# A helical minibinder against a Pseudoalteromonas STAS/SEC14 domain-containing protein

Target sequence: MSPHGKLEAIWVGGTLIVNVEEPLNVEALLKYSTEIEKAIKARRATNWKRYVSFSPCALGGPDVVSLTKKINQWCFENGCIACAIHITSAPQRFLYGSSELNCQFFTDDELALNWLLTQKV

Starting binder, 70 residues: NELEKAFKRVMSIKNKSSKLAKRLVTRAYRHWKKYRDPEAKERFERRLLKFMEDLERDNEERERERERER

Modelled complex:
Amino acid sequence: MSPHGKLEAIWVGGTLIVNVEEPLNVEALLKYSTEIEKAIKARRATNWKRYVSFSPCALGGPDVVSLTKKINQWCFENGCIACAIHITSAPQRFLYGSSELNCQFFTDDELALNWLLTQKV
Amino acid sequence: NELEKAFKRVMSIKNKSSKLAKRLVTRAYRHWKKYRDPEAKERFERRLLKFMEDLERDNEERERERERER
């Protein structure tokens, strides 16, 4: 039986909450980026926050990491002011690395949400 | 307490599109209950309360839109 896996996104106030449950490849990640663009356009969002939770099996190899960084950059160029990423895989967090953007990685989703809610609009 | 009342209201939302946000709220509420520093607990409480209230408001708007489409 095929695993159920889907990208889910919902707005709560000015925060887009995203959950990724499928193993990522480039095609899944492009689908994710399309859903973000659609959500931003539908809401005409400005000065928004993003919370992204990846299941441990949802992360991919170097090409997926590269595209993820491009999507993150695009978000900040399009009104995102802060992003909290919930990833429990330490090797994958290392691959994404630190950035000058207001984007933080967390293993604990409570800490991720708390940090994100402190970010000023 | 205001946060507990808001939590109960959020958990009563039956809209499937709110499932992800409800799961996140549940985990945050459980951690809030475990805080020992009163000042940190109060700060998190206020932020979490606002998040829950936003979730309720957004859910009400989605329900109104669904009603109009019937």

The site on this STAS/SEC14 domain-containing protein lies where a β-sheet meets the C-terminal helix. Target V12, I17 and Y51 in the strands form a hydrophobic patch with target L113 and L117 in the helix. The patch is bordered by an acidic stretch, target D108, D109 and E110, and by a turn at target G13. The binder faces the site with helices 2 and 3.

Every complex described here is a computed model, and every binding outcome is a prediction rather than a measurement. Each round mutates the running best, initially the starting design. Residues belong to the binder unless labelled as the target's.

## Helix 3 against the target's sheet and helix

Round 1 tests L48R/L55I. L48 lies in marginal contact with target L113 and L117, while L55 rests on target V12. Should the pair be adopted, the target is predicted to be held far more weakly. The variant has no reliably modelled placement. A charge beside the hydrophobic patch and a β-branched residue within a helix are both plausible costs, but their effects cannot be separated.

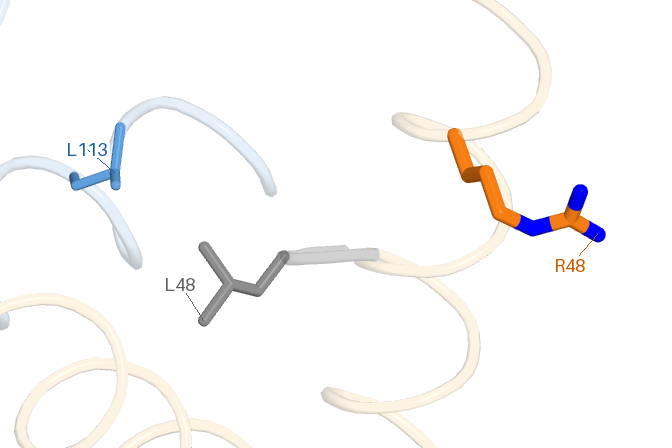
L48R near target L113, with the variant laid onto the earlier design's pose, the old side chain in gray, the new one in orange and the target residue in blue. The close-ups each come from a single predicted structure, whose polar contacts are dashed; the text counts only contacts that most of the models share.

Round 2 introduces F44E, replacing a phenylalanine that lies against target N114. The model estimates that F44E boosts binding, and the mutation is carried forward. E44 only grazes target N114 and T118, while R27 gains a salt bridge to target D108. Glutamate may suit this polar rim better than an aromatic ring does, or it may let the binder settle differently.

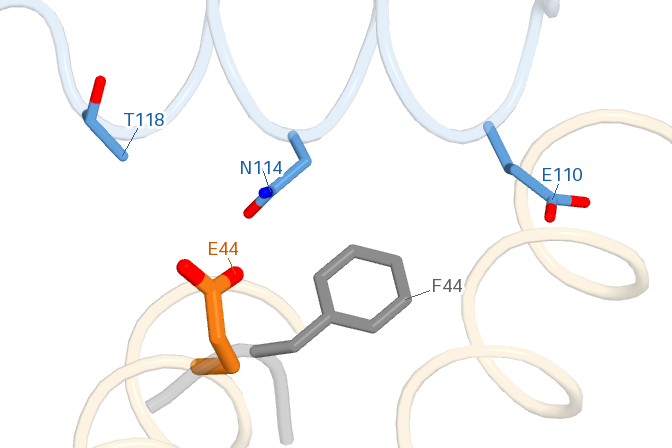
F44E with target E110, N114 and T118.

Round 3 combines A28M/F51W. A28 scarcely reaches target E110 and L113, whereas F51 sits among target V12, I17, L113 and L117. Per the model, binding moves downward relative to the running best. M28 now meets target L113, W51 adds target T15, and D58 gains contact with target W11 and a salt bridge to target R43. However, L24 loses target I17 and R47 loses target T118, suggesting that the added bulk props the surfaces apart elsewhere.

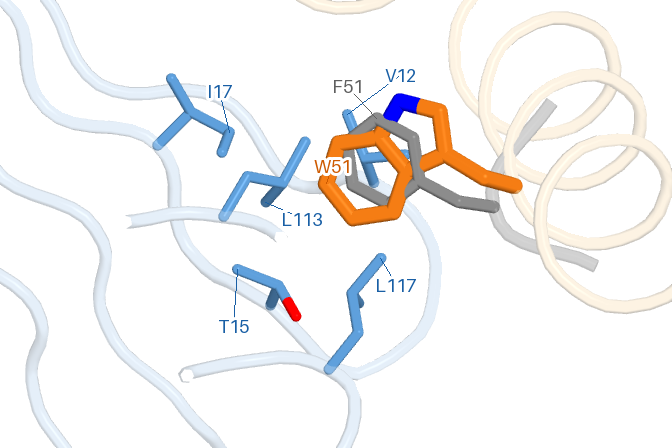
F51W among target V12, T15, I17, L113 and L117.

Round 4 tests A28M/D58V. A28 again starts in faint contact with target E110 and L113, and D58 hydrogen-bonds to the backbone of target G13. In silico, affinity declines sharply relative to the running best, and no dependable bound arrangement emerges. Valine cannot make the side-chain hydrogen bond and is a poor helix former, although A28M may share the blame.

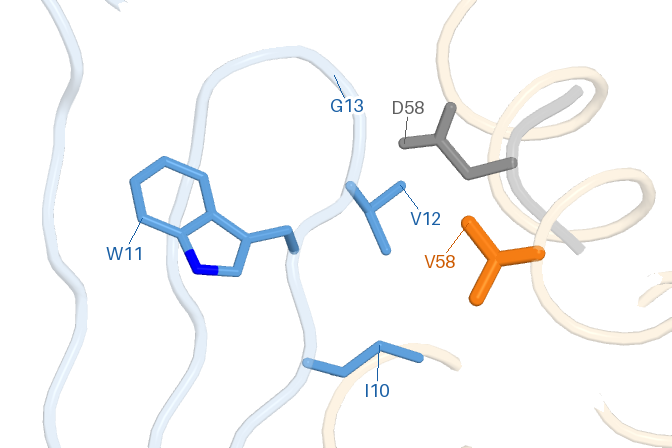
D58V beside target I10, W11, V12 and G13.

## Helix 2 and the hydrophobic patch

Round 5 introduces L20F/H31R. L20 lies on target I17 and N19, and H31 against target E110. The variant is predicted to be a better binder than the running best, so both mutations join F44E. F20 extends its reach to target Y51 and S53, and R31 adds target L111, though R27 loses its salt bridge to target D108. The ring plausibly covers more of the sheet while arginine complements the acidic stretch, but neither can be credited alone.

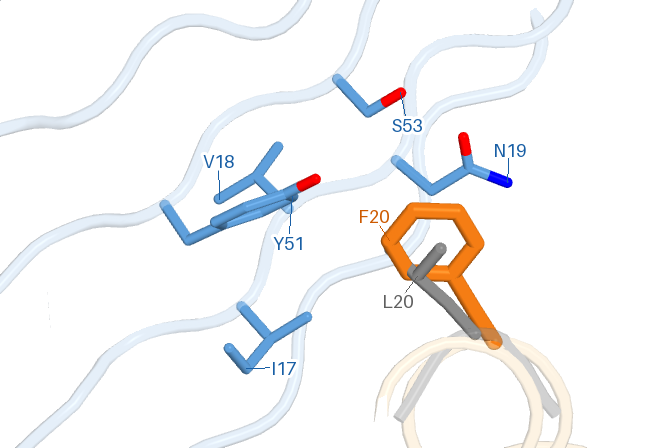
L20F with target I17, V18, N19, Y51 and S53.

Round 6 tests R31I/D58N. R31 contacts target E110 and L111, and D58 bonds to the backbone of target G13. With these mutations, the target is expected to be held more weakly. I31 keeps only target E110, N58 merely brushes target I10 and W11, and R62 loses a hydrogen bond to the backbone of target W11. Lost charge complementarity and looser anchoring at the turn may both contribute.

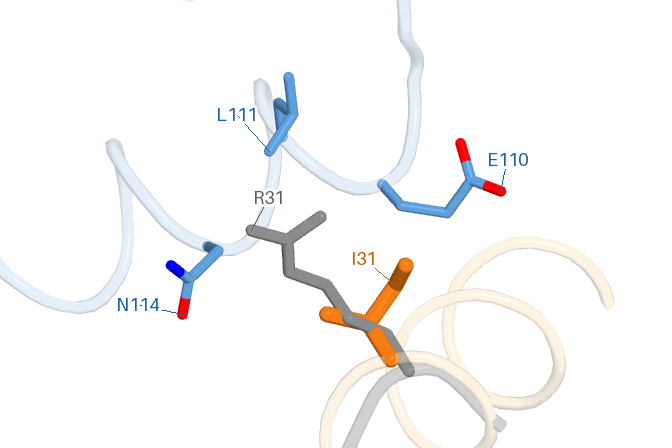
R31I with target E110, L111 and N114.

Round 7 makes S17T/F51L. S17 grazes target I10, and F51 spans target V12, I17, L113 and L117. The model estimates that the pair greatly diminishes binding. T17 behaves much like serine, but L51 no longer reaches target I17. Elsewhere, R31 loses target L111 and R62 gains target I10. An underfilled hydrophobic patch is the likeliest explanation, although F51L is not tested alone.

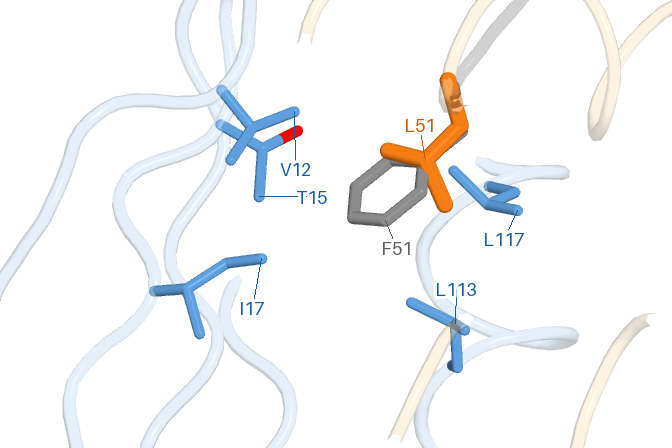
F51L among target V12, T15, I17, L113 and L117.

Round 8 introduces T26A at a helix 2 position with no persistent target contact. Modelled binding moves neither up nor down, and the running best stays. A26 also makes no lasting contact, so the threonine hydroxyl probably contributes little to recognition.

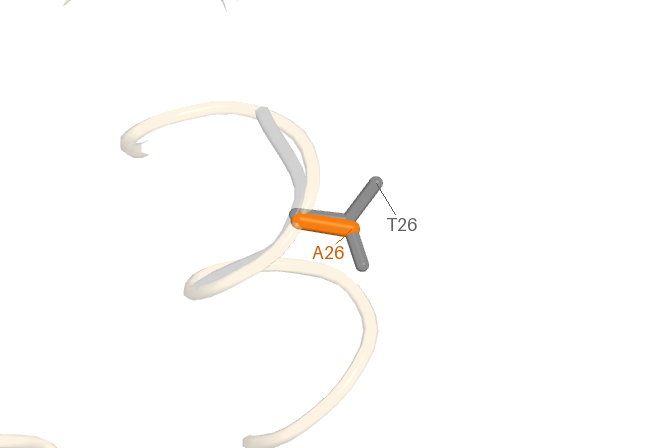
T26A, with no target residue close enough to draw.

Round 9 tests F20H, replacing the ring that covers target I17, N19, Y51 and S53. In silico, affinity falls far below that of the running best. The binder adopts a different pose, in which H20 has no stable contact with the target. Since histidine is also aromatic but much more polar, the position appears to need hydrophobicity more than a ring.

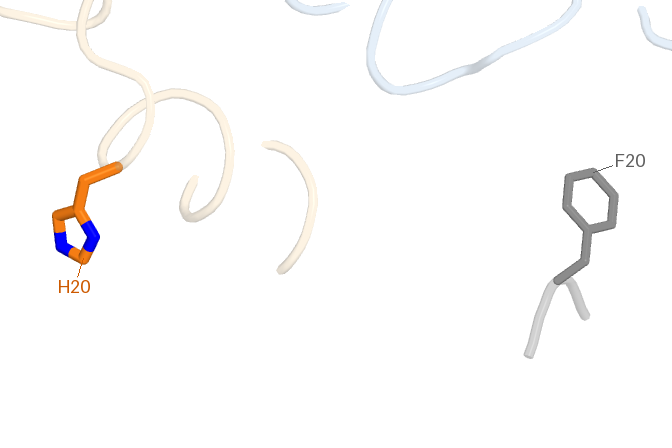
F20H, with the old binder laid onto the new pose and no target residue close enough to draw.

## The polar flanks and binder loops

Round 10 combines R27K/R47G. R27 lies against target D109 and E110, forming a salt bridge with the former, and R47 rests on target L117 and T118. The variant is predicted to be about as good a binder as the running best and is not retained. K27 preserves the salt bridge, while G47 hardly reaches target L117. A28 gains contact with target L113 and a backbone hydrogen bond to target N114, and F51 adds target T15, but R62 loses its bond to target W11. The conserved charge and new contacts may offset the losses.

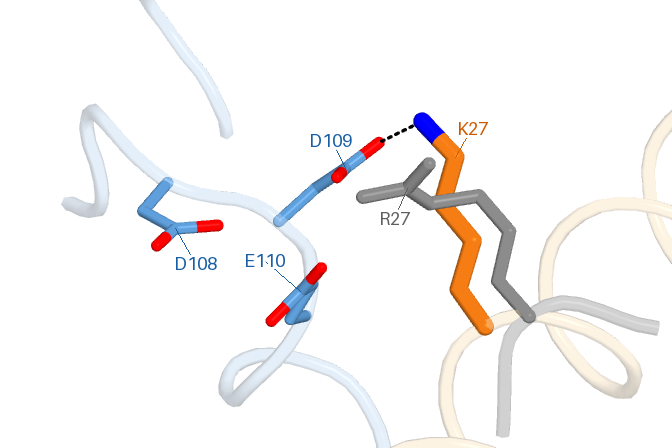
R27K beside target D108, D109 and E110.

Round 11 makes S17E, where serine lightly touches target I10. Should it be adopted, the target is expected to be held about equally tightly, so S17 stays. E17 makes fuller contact with target I10, but a charged side chain probably gains little from a nonpolar partner.

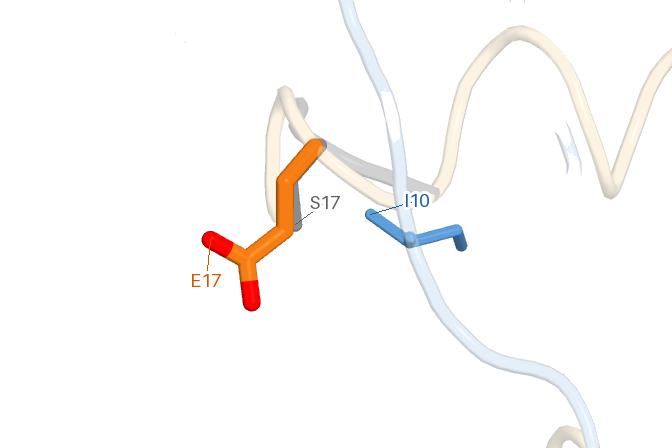
S17E beside target I10.

Round 12 tests R31K/D54K. R31 contacts target E110 and L111, while D54 sits against target V12 and G13. The model estimates a large loss of binding. K31 keeps target E110 and forms a salt bridge to target D108, and K54 retains the aspartate's neighbours. R62 trades its hydrogen bond to target W11 for contact with target I10. These changes do not readily explain so large a drop, though charge reversal at position 54 might unsettle helix 3 near the turn.

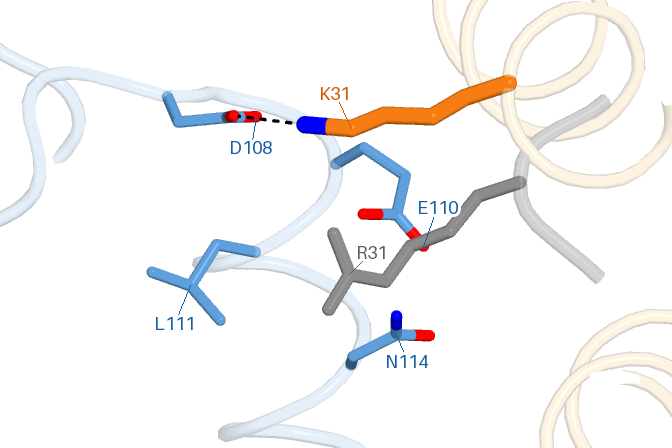
R31K with target D108, E110, L111 and N114.

Round 13 introduces K14S at a loop position without sustained target contact. Per the model, binding moves in neither direction, and the mutation is set aside. S14 likewise leaves the target alone. R31 gains a salt bridge to target E110, apparently too small a change to matter.

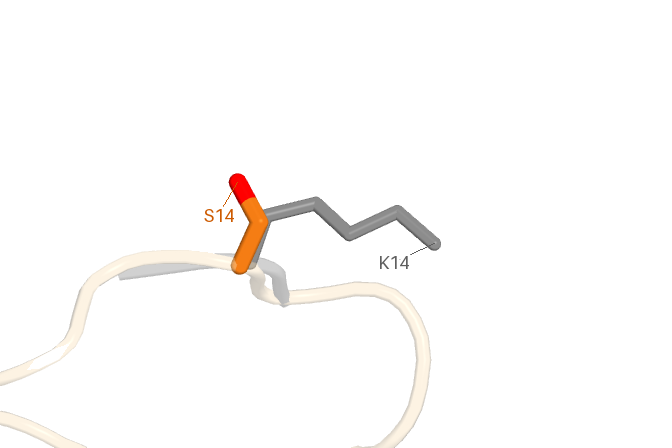
K14S, with no target residue near enough to show.

Round 14 makes N1S at the binder's N-terminus, which does not engage the target. Computed affinity is on par with the running best, which is unchanged. S1 forms no lasting contact either, consistent with a neutral polar exchange outside the interface.

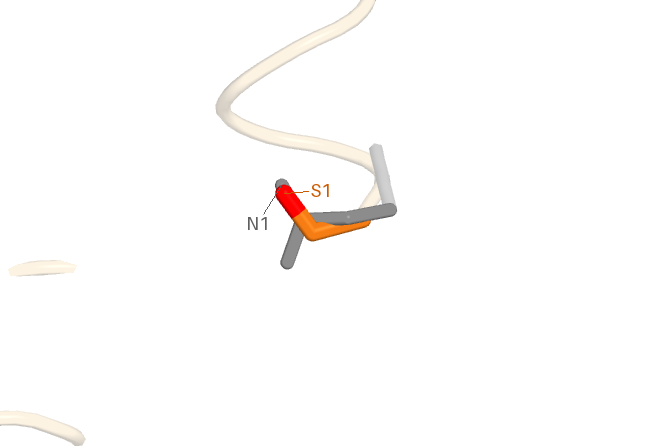
N1S, with no target residue within drawing range.

Round 15 tests K50R, next to F51 in sequence but without a regular partner on the target. The variant is modelled as an equally good binder and is not carried forward. R50 also finds no partner, and retaining the positive charge probably leaves helix 3 much as it is.

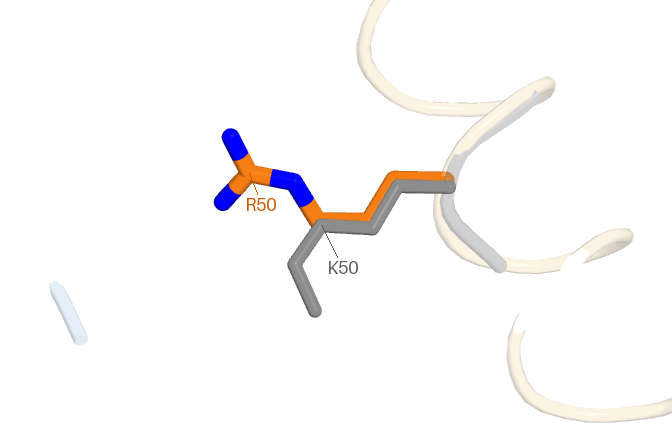
K50R, with no target residue close enough to appear.

## The acidic stretch and the turn

Round 16 combines R27F/D58M. R27 contacts target E110 and forms the salt bridge to target D109, while D58 bonds to the backbone of target G13. Should both be adopted, the target is predicted to be held far more weakly. The model cannot place this variant with confidence. Removing polar anchors on both sides of the patch may leave too little to orient the helices.

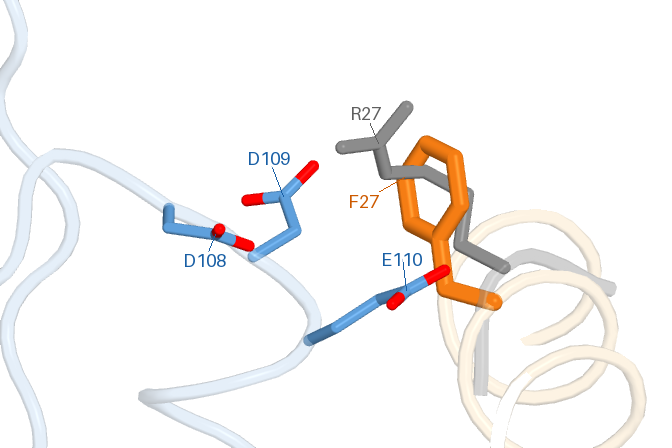
R27F beside target D108, D109 and E110.

Round 17 tests F20L/D58W. F20 covers target I17, N19, Y51 and S53, and D58 bonds to target G13. The model estimates essentially no change in binding, and the running best stands. L20 keeps the ring's partners, and W58 lies on target I10. R23 and R27 gain salt bridges to target D109 and D108, respectively, and L24 gains target L113, while R62 loses its bond to target W11. Leucine thus seems adequate at position 20 here, and other contacts can apparently compensate for the hydrogen bonds at the turn.

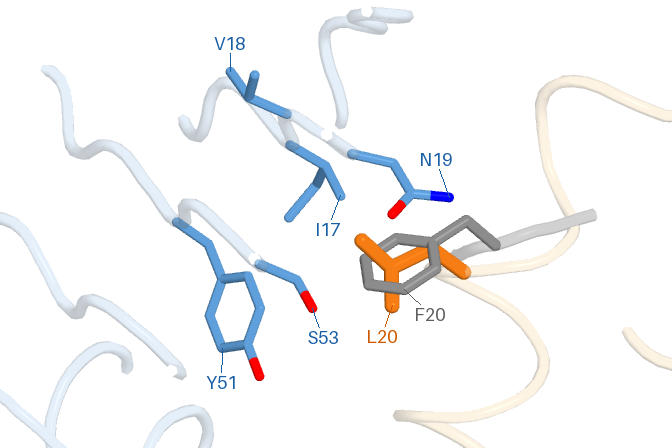
F20L with target I17, V18, N19, Y51 and S53.

Round 18 introduces A21M/R31Y. A21 brushes target I10 and V12, and R31 lies against target E110 and L111. In silico, affinity declines relative to the running best. The binder shifts, placing Y31 on target V12, T15, I17, L113 and L117, with a hydrogen bond to the threonine, while M21 only grazes target E8. K34 gains a salt bridge to target E110, but R27 no longer rests against target D109. Tyrosine's preference for the hydrophobic patch, or crowding by methionine, may draw the helices into a less favorable register.

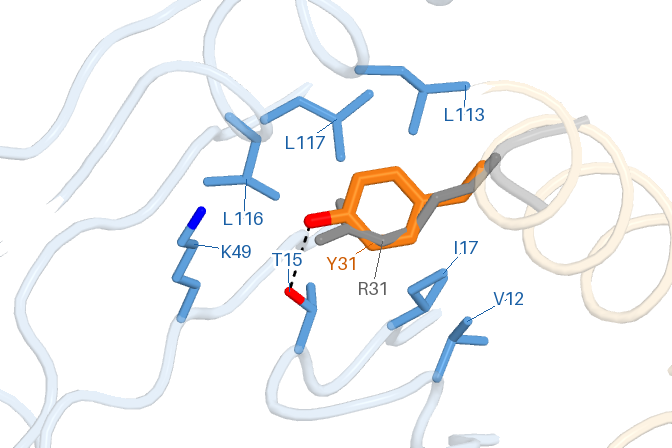
R31Y with target V12, T15, I17, K49, L113, L116 and L117, the old binder laid onto the new pose.

## The whole interface

The best design overall is L20F/H31R/F44E. It is predicted to bind better than the starting design, and its interface is modelled with confidence.

Final sequence: NELEKAFKRVMSIKNKSSKFAKRLVTRAYRRWKKYRDPEAKEREERRLLKFMEDLERDNEERERERERER

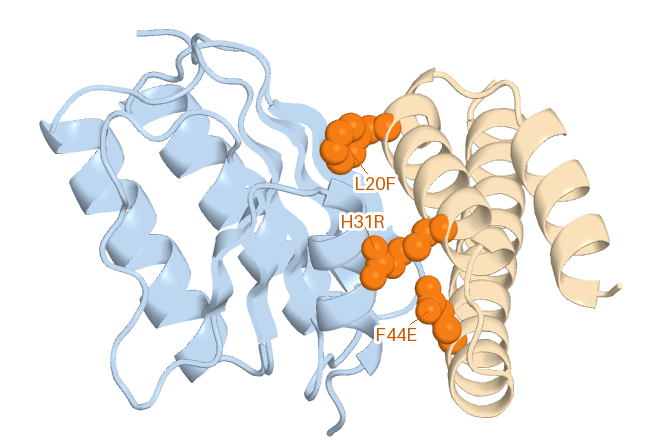
The final complex, with the target in pale blue, the binder in pale orange and the side chains changed by L20F/H31R/F44E as orange spheres.

The predictions favor a closely fitted hydrophobic centre. F51 spans the target's sheet and helix, supported by L24 on target I17 and Y51 and by L55 on target V12. Variants with either leucine or tryptophan at position 51 fare worse, though each carries another mutation. Position 20 suits a nonpolar side chain, phenylalanine or in some contexts leucine, whereas position 44 on the polar rim favors glutamate over phenylalanine.

Along the acidic stretch, the predictions favor positive charge: arginine or lysine at position 27 to pair with target D109 and, on the evidence of paired mutations, arginine at position 31 against target E110 and L111. At the turn, they favor keeping D54, with D58 and R62 bonding to the backbone of target G13 and W11, although tryptophan at position 58 is tolerated alongside F20L. They argue against histidine at position 20 and, less directly, against charge at position 48, charge reversal at position 54, added bulk at positions 21 and 28, and removing the polar anchors at positions 27 and 58 together. The mutations tried singly at positions 1, 14, 17, 26 and 50 offer no predicted gain.